# Editing a minibinder against an AbiEii/AbiGii toxin family protein

The target is a nucleotidyl transferase of the AbiEii/AbiGii toxin family, from Acidimicrobiia.

Target sequence: MTADGSDGFDPDLILAVLDAHGVEYLLVGGIAARAYGAQRRTADVDCVPNTTIENLERVSAALRDLKARLRVGGMTDEEARQLPVQLNAATLAAFGSSTWMTDAGPLDLLVELRDRAGGRHTYNDLVGRAVRYEVGDLTVVLASLDDIIASKEFAGREKDRDGLPELMQLQQRLHDDGSP

Starting binder: RRERDRAEALKALRAIERWFERNGGRSRNDARQLLVLATGVLKKYPDDPEIVRHFRRVRRQIVRRFF

Here is the predicted structure of the unmutated complex.
Amino acid sequence: MTADGSDGFDPDLILAVLDAHGVEYLLVGGIAARAYGAQRRTADVDCVPNTTIENLERVSAALRDLKARLRVGGMTDEEARQLPVQLNAATLAAFGSSTWMTDAGPLDLLVELRDRAGGRHTYNDLVGRAVRYEVGDLTVVLASLDDIIASKEFAGREKDRDGLPELMQLQQRLHDDGSP
Amino acid sequence: RRERDRAEALKALRAIERWFERNGGRSRNDARQLLVLATGVLKKYPDDPEIVRHFRRVRRQIVRRFF
Repeated sequence: MTADGSDGFDPDLILAVLDAHGVEYLLVGGIAARAYGAQRRTADVDCVPNTTIENLERVSAALRDLKARLRVGGMTDEEARQLPVQLNAATLAAFGSSTWMTDAGPLDLLVELRDRAGGRHTYNDLVGRAVRYEVGDLTVVLASLDDIIASKEFAGREKDRDGLPELMQLQQRLHDDGSP
Repeated sequence: RRERDRAEALKALRAIERWFERNGGRSRNDARQLLVLATGVLKKYPDDPEIVRHFRRVRRQIVRRFF
């Protein structure tokens, strides 16, 4: 309920709904970075779902439970609610990456991450390097820190550049912990 | 019910047109998503002259700006 006056961002609820529907996805972006130990705050959930038809149907069911509205830059929420969005696998596939406002806050669905050279990495390309992480009673699958860093280096936005030093320090600590 | 559905579909096309008028279409990805939705409206009402006219305006603006 967006009108309750409290912080409307509840990433744990978003993740729980995705899990309850059996959605196959990789957590990426700032929430995944926090799972690796980053202190930088984030205001949305970013994920890379498996784009099989069966999984996109599960994504669409989760979006319905979250009362998701498609976000379009330059539209108000009221205008966006009037868009004739059909939440189903075919529509999600046709959209590619998409940005949603849910009752628990913003959720971005990304079809890929880019590496430093601009190469495209889908769920299937990323999952073999992914890391299982326990959050309470949920198991969440994170894109590797290497893949998250490469994605931010490619994007090159100011916020991505600002967050990279912390992520690189975390990456180095993980390497030092495993080194001989 | 069909009349209400058509009116809602036409509202959606006009909202997309107003989006271009206000913002000039800031994002290629947003424009692509809106074109997917507008195409869905046209497919539901392919012979409706008003819907076809609004769809053609939307498509022309998106193609001219981004393609």

Every structure and binding outcome described here was computed, and none was measured.

## Asn29 to Gln and Leu37 to Asn

On the binder's second helix, Asn29 hydrogen-bonded to the backbone of target Ser97, while Leu37 lay against target Leu83, Pro84, Val85 and Phe95. Predicted binding was greatly weakened relative to the starting design, which remained the current lead. The mutant could not be placed reliably on the target. A polar amide probably suited the hydrophobic surroundings of position 37 poorly, although the edits were not separated.

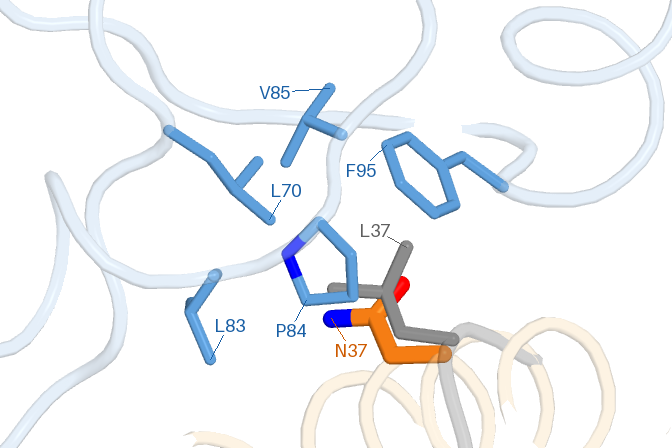
Leu37 to Asn, overlaid on the earlier pose near target Leu83, Pro84, Val85 and Phe95, with the old side chain gray, the new orange and the target blue. Dashes in these pictures mark polar contacts in a single prediction; the text follows the consensus of the predictions, so the two can differ.

## Arg28 to Ala and Ile62 to Arg

Neither Arg28, in the second helix, nor Ile62, in the third, touched the target consistently. The computed effect was favorable, and this mutant became the current lead. The new residues also stayed off the target, so any benefit was presumably indirect. Binder Arg32 gained a hydrogen bond to the target's Ser97 backbone, while binder Gln33 moved its bond from Ser97 to Thr99 and met Leu70.

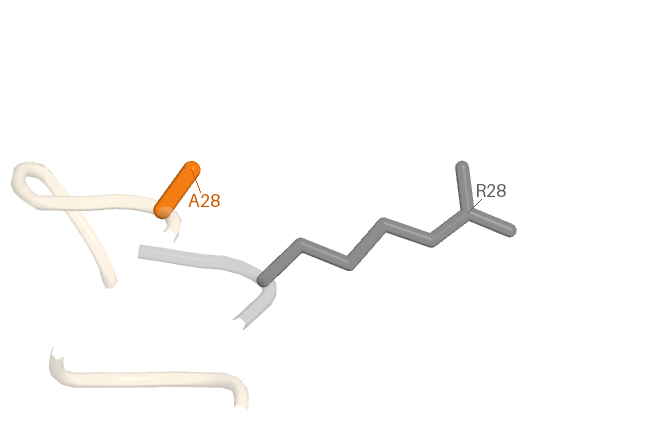
Arg28 to Ala, with no target residue near enough to draw.

## Leu34 to Arg and Val36 to Ile

In the second helix, Leu34 nestled against target Val72, Met75 and Leu83, and Val36 against target Ala94 and Phe95. The pair was predicted to be highly detrimental and was dropped. No dependable bound arrangement emerged. Burying a charge among hydrophobic side chains is costly, making Arg34 the likelier cause.

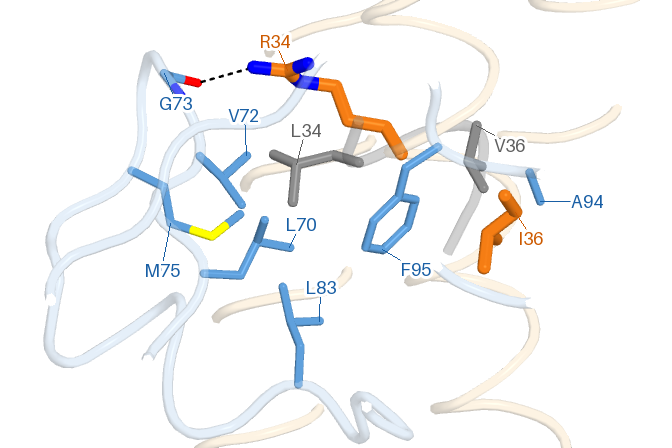
Leu34 to Arg and Val36 to Ile, near target Val72, Met75, Leu83, Ala94 and Phe95.

## Val36 to Leu and Leu37 to Met

These binder neighbors shared target Phe95, with Val36 also touching Ala94 and Leu37 reaching Leu83, Pro84 and Val85. Modelled affinity declined, and the current lead stood. Both replacements kept the same partners, though nearby hydrogen bonds rearranged. Flexible methionine may have fitted less snugly than leucine, but the contacts did not settle this.

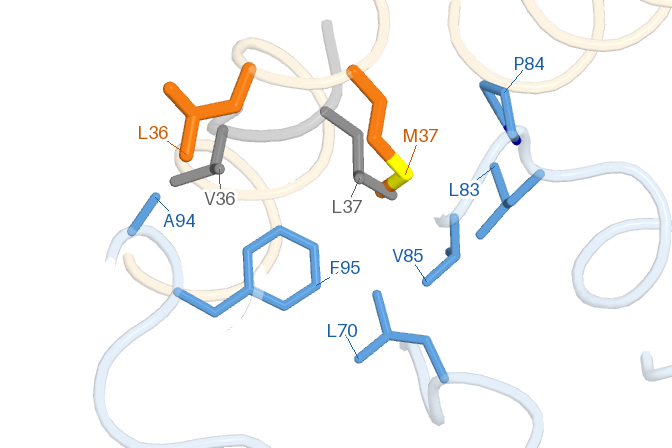
Val36 to Leu and Leu37 to Met, beside target Leu83, Pro84, Val85, Ala94 and Phe95.

## Leu34 to Val and Leu37 to Phe

Together, the two binder leucines covered target Val72, Met75, Leu83, Pro84, Val85 and Phe95. The mutant showed a large predicted loss of affinity and was discarded. Val34 reached only Val72. Phe37 added target Leu70, but binder Ala12 lost Pro84. Shrinking one side chain while enlarging the other probably spoiled the fit, even though both stayed hydrophobic.

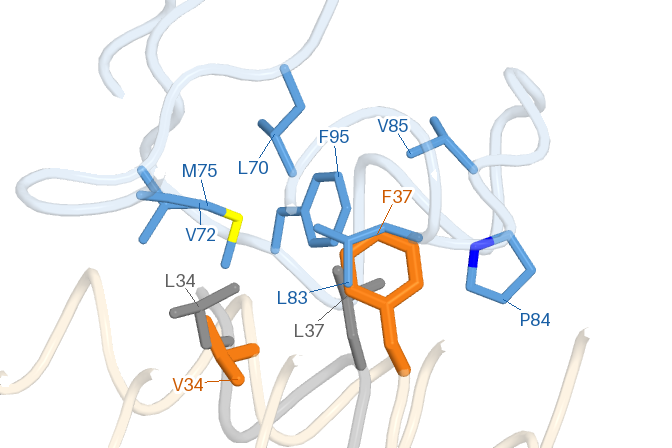
Leu34 to Val and Leu37 to Phe, among target Leu70, Val72, Met75, Leu83, Pro84, Val85 and Phe95.

## Ala15 to His and Val36 to Trp

Ala15, in the binder's first helix, touched target Glu79, and Val36 rested on target Ala94 and Phe95. Predicted binding was essentially unchanged, so neither edit was kept. His15 added target Met75, and Trp36 added target Thr91. Both sites apparently had room for rings, but the extra contact brought no net benefit.

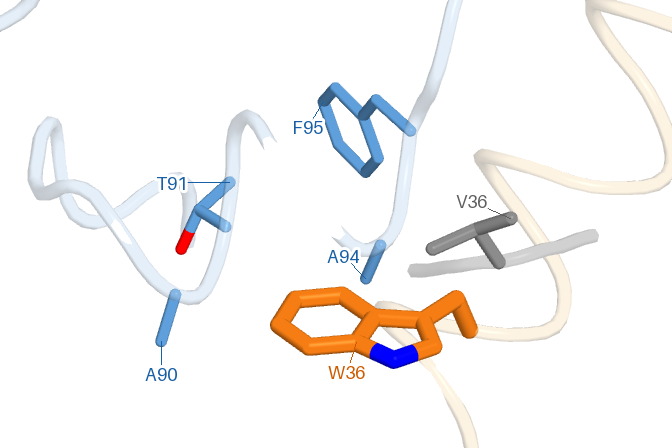
Val36 to Trp, beside target Ala90, Thr91, Ala94 and Phe95.

## Ala15 to Pro and Arg22 to Ala

Both first-helix residues met target Glu79, Ala15 by packing and Arg22 through a salt bridge. Arg22 also hydrogen-bonded to the target's Gly74 backbone. Computed binding stayed level with the current lead, which was retained. Pro15 only grazed the target and Ala22 made no lasting contact, while binder Val41 reached target Pro84. The salt bridge therefore seemed dispensable, perhaps because water competes well for exposed charges.

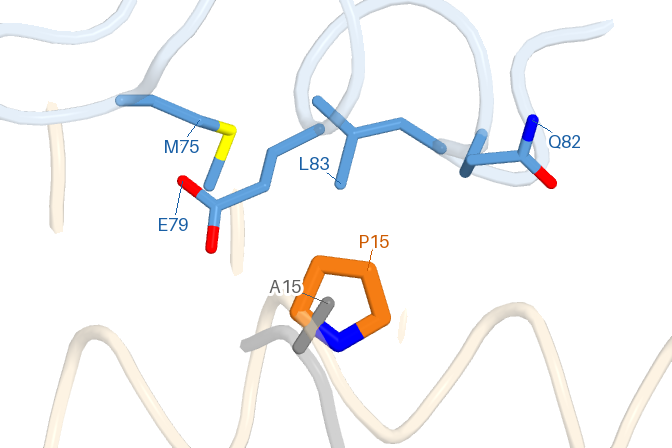
Ala15 to Pro, near target Met75, Glu79, Gln82 and Leu83.

## Ala15 to Ile

Binder Ala15 offered only a methyl group to target Glu79. The predicted effect of this edit was favorable, and the mutant became the current lead. Ile15 lay against both Glu79 and Gln82 on a target helix, and binder Lys11 gained a hydrogen bond to Gln82. Even polar side chains have nonpolar stems, and isoleucine probably covered them better than alanine, histidine or proline had.

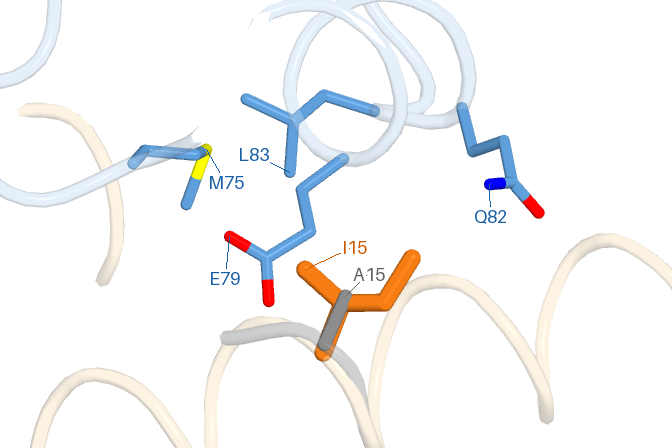
Ala15 to Ile, facing target Met75, Glu79, Gln82 and Leu83.

## Asn29 to Gln and Val36 to Leu

In the current lead, Asn29 brushed target Ser97 and Thr99, while Val36 contacted target Ala94 and Phe95. The pair was predicted to be beneficial, and both edits were carried forward. Gln29 remained peripheral, and Leu36 kept valine's partners. Binder Arg32 now bonded to the target backbone at Ala94, and binder Gln33 at Phe95 and Ser97, replacing their earlier bonds.

Leucine's reach and greater helix propensity may have helped, but neither edit was isolated. Each had appeared in a poorer mutant, casting further suspicion on the accompanying edits at position 37.

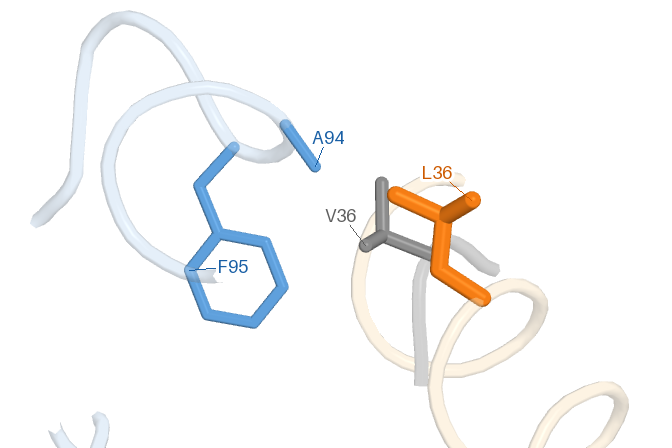
Val36 to Leu, against target Ala94 and Phe95.

## Lys11 to Thr and Phe67 to Leu

Lys11, in the first helix, leaned on target Gln82 and hydrogen-bonded to it, while the binder's terminal Phe67 had no regular partner. Modelled affinity held steady, and the edits were set aside. Thr11 only skimmed Gln82, and Leu67 stayed clear. The lysine's bond apparently contributed little.

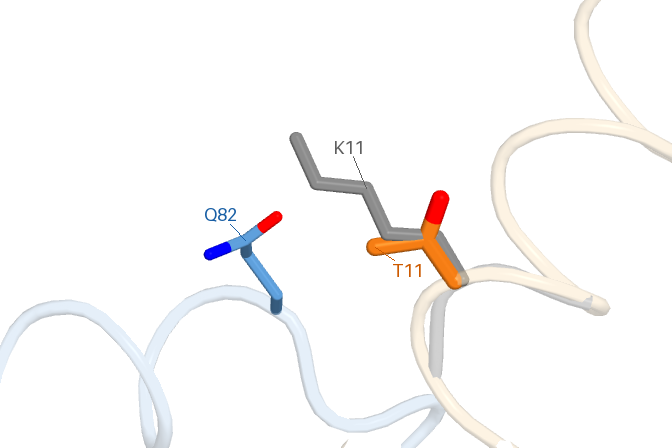
Lys11 to Thr, beside target Gln82.

## Gly24 to Pro and Leu35 to Phe

Gly24, in a binder loop, and Leu35, in the second helix, made no persistent target contact. The mutant showed predicted parity with the current lead and was not adopted. Neither replacement engaged the target, which probably explained the tolerance, although binder Ile15 lost a contact with target Met75.

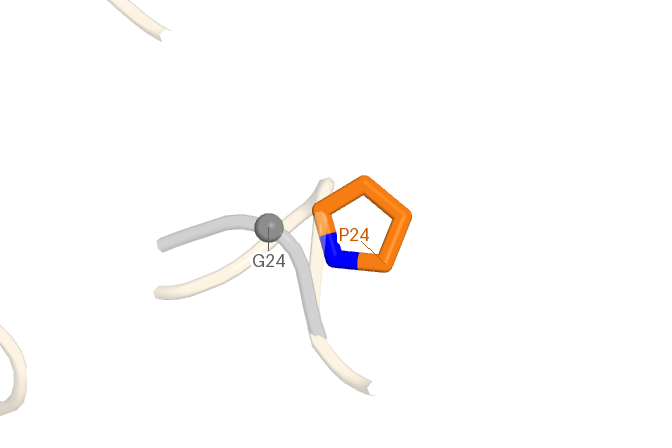
Gly24 to Pro, with no target residue close enough to show.

## Ala7 to Gln and Gly40 to Asp

Ala7, in the first helix, and Gly40, in the second, also lacked stable target partners. Binding was expected to stay about the same, and the current lead remained. The new polar side chains found no partners either, and presumably stayed in contact with water.

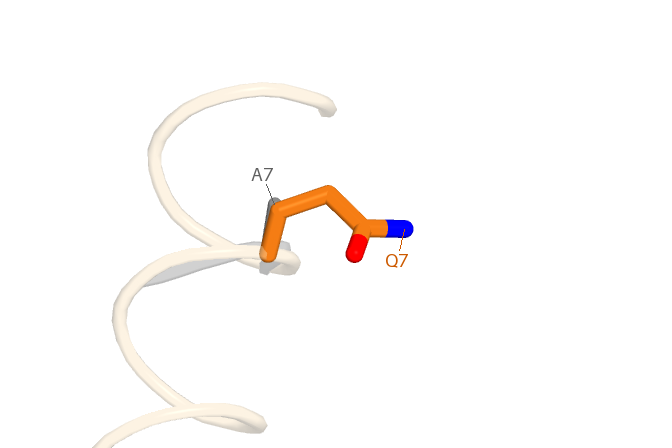
Ala7 to Gln, with no target residue in drawing range.

## Asp30 to Glu

Asp30, in the second helix, touched target Val72 and hydrogen-bonded to the backbone of Gly73. Predicted binding was about unchanged, and the edit was not kept. Glu30 preserved both interactions, and binder Gln29 settled against target Ser97. This target loop seemed to accommodate the extra methylene without rewarding it.

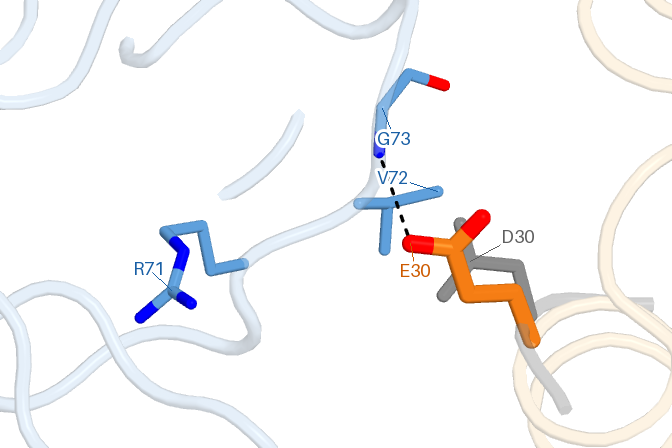
Asp30 to Glu, next to target Arg71, Val72 and Gly73.

## Leu37 to Ile and Val63 to Arg

Leu37 spanned target Leu83, Pro84, Val85 and Phe95, whereas Val63, in the third helix, had no sustained contact. The computed effect was neutral, leaving the current lead in place. Ile37 kept all but Leu83, which binder Leu34 also lost, and Arg63 stayed off the target. A branched aliphatic side chain of leucine's size apparently sufficed at position 37.

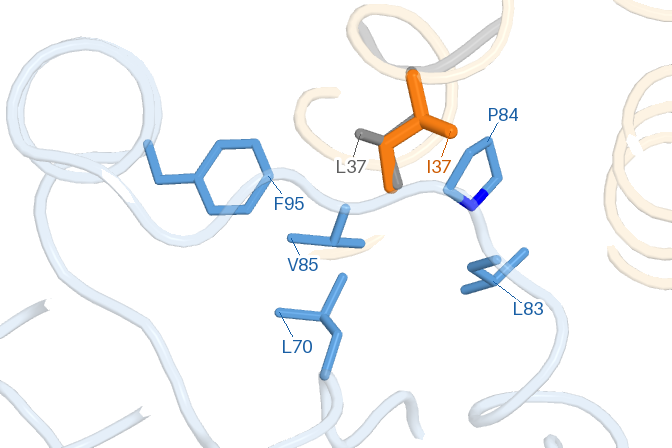
Leu37 to Ile, among target Leu70, Leu83, Pro84, Val85 and Phe95.

## Arg22 to Asn and Leu34 to Phe

Binder Arg22 engaged target Gly74 and Glu79, and Leu34 sat against target Val72, Met75 and Leu83. The pair was predicted to be strongly detrimental and was dropped. Asn22 lost its hold, while Phe34 retained all three partners. Hydrogen bonds from binder Asp30 and Gln33 to the target's Gly73 and Phe95 disappeared. Since losing Arg22 had been tolerated before, the bulky ring was the likelier cause, perhaps by displacing the helix.

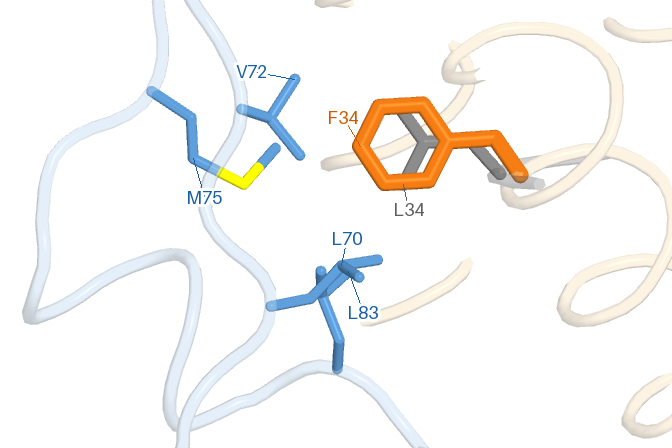
Leu34 to Phe, beside target Leu70, Val72, Met75 and Leu83.

## Asn23 to Ala and Asp30 to Leu

Asn23, in the first helix, lightly touched target Gly73 and Gly74, while Asp30 contacted Val72 and bonded to Gly73. Modelled affinity held about steady, and neither edit was kept. Ala23 lost contact, and Leu30 traded the hydrogen bond for packing against target Leu70. Binder Gln29 gained a bond to target Ser97, while Leu34 lost Val72 and Leu37 lost Leu83. These gains and losses may have cancelled.

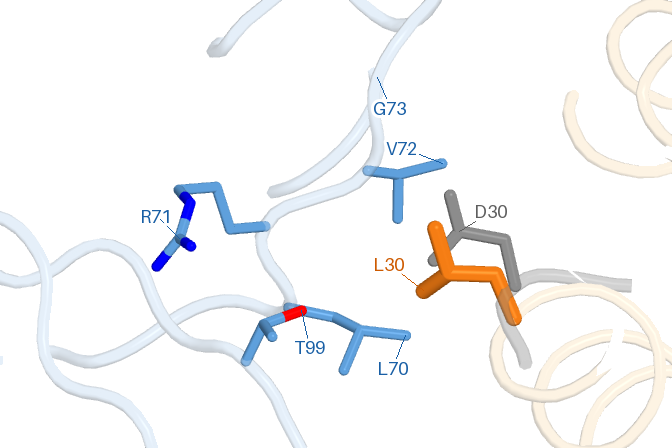
Asp30 to Leu, near target Leu70, Arg71, Val72, Gly73 and Thr99.

## The final design and what the target favors

The best design carried Ala15 to Ile, Arg28 to Ala, Asn29 to Gln, Val36 to Leu and Ile62 to Arg. It was predicted to bind far better than the starting design, with a confidently modelled interface.

Final binder: RRERDRAEALKALRIIERWFERNGGRSAQDARQLLLLATGVLKKYPDDPEIVRHFRRVRRQRVRRFF

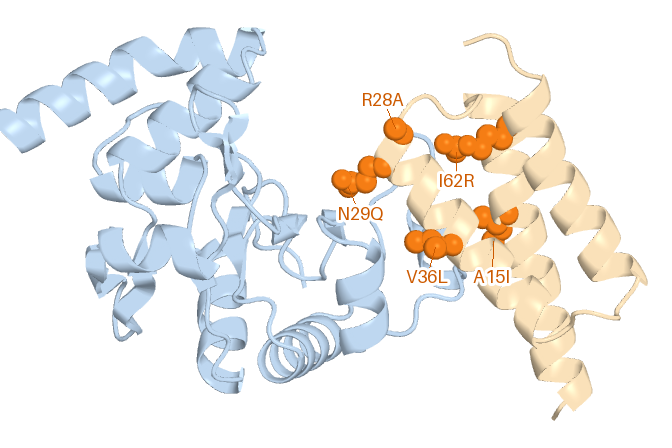
The whole final complex, with the target pale blue, the binder pale orange and side chains that differ from the start as orange spheres.

The predictions favored a closely fitted hydrophobic center, with binder Leu34 against target Val72, Met75 and Leu83, and binder Leu37 against target Leu83, Pro84, Val85 and Phe95. Ile15 was favored against the target's Glu79 and Gln82 helix, and Leu36, together with Gln29, suited the edge near Ala94 and Phe95. Binder Ala12, Ile16 and Trp19 extended the packing, while Arg32 and Gln33 bonded to the target backbone, although none of these five was edited.

Polar contacts from binder positions 11, 22 and 30 appeared replaceable, and edits away from the interface were mostly neutral. The predictions argued against arginine, valine or phenylalanine at position 34, and asparagine, methionine or phenylalanine at 37, though all were tried in pairs. At these central positions, they favored keeping leucine's size and aliphatic character, with isoleucine tolerated at 37.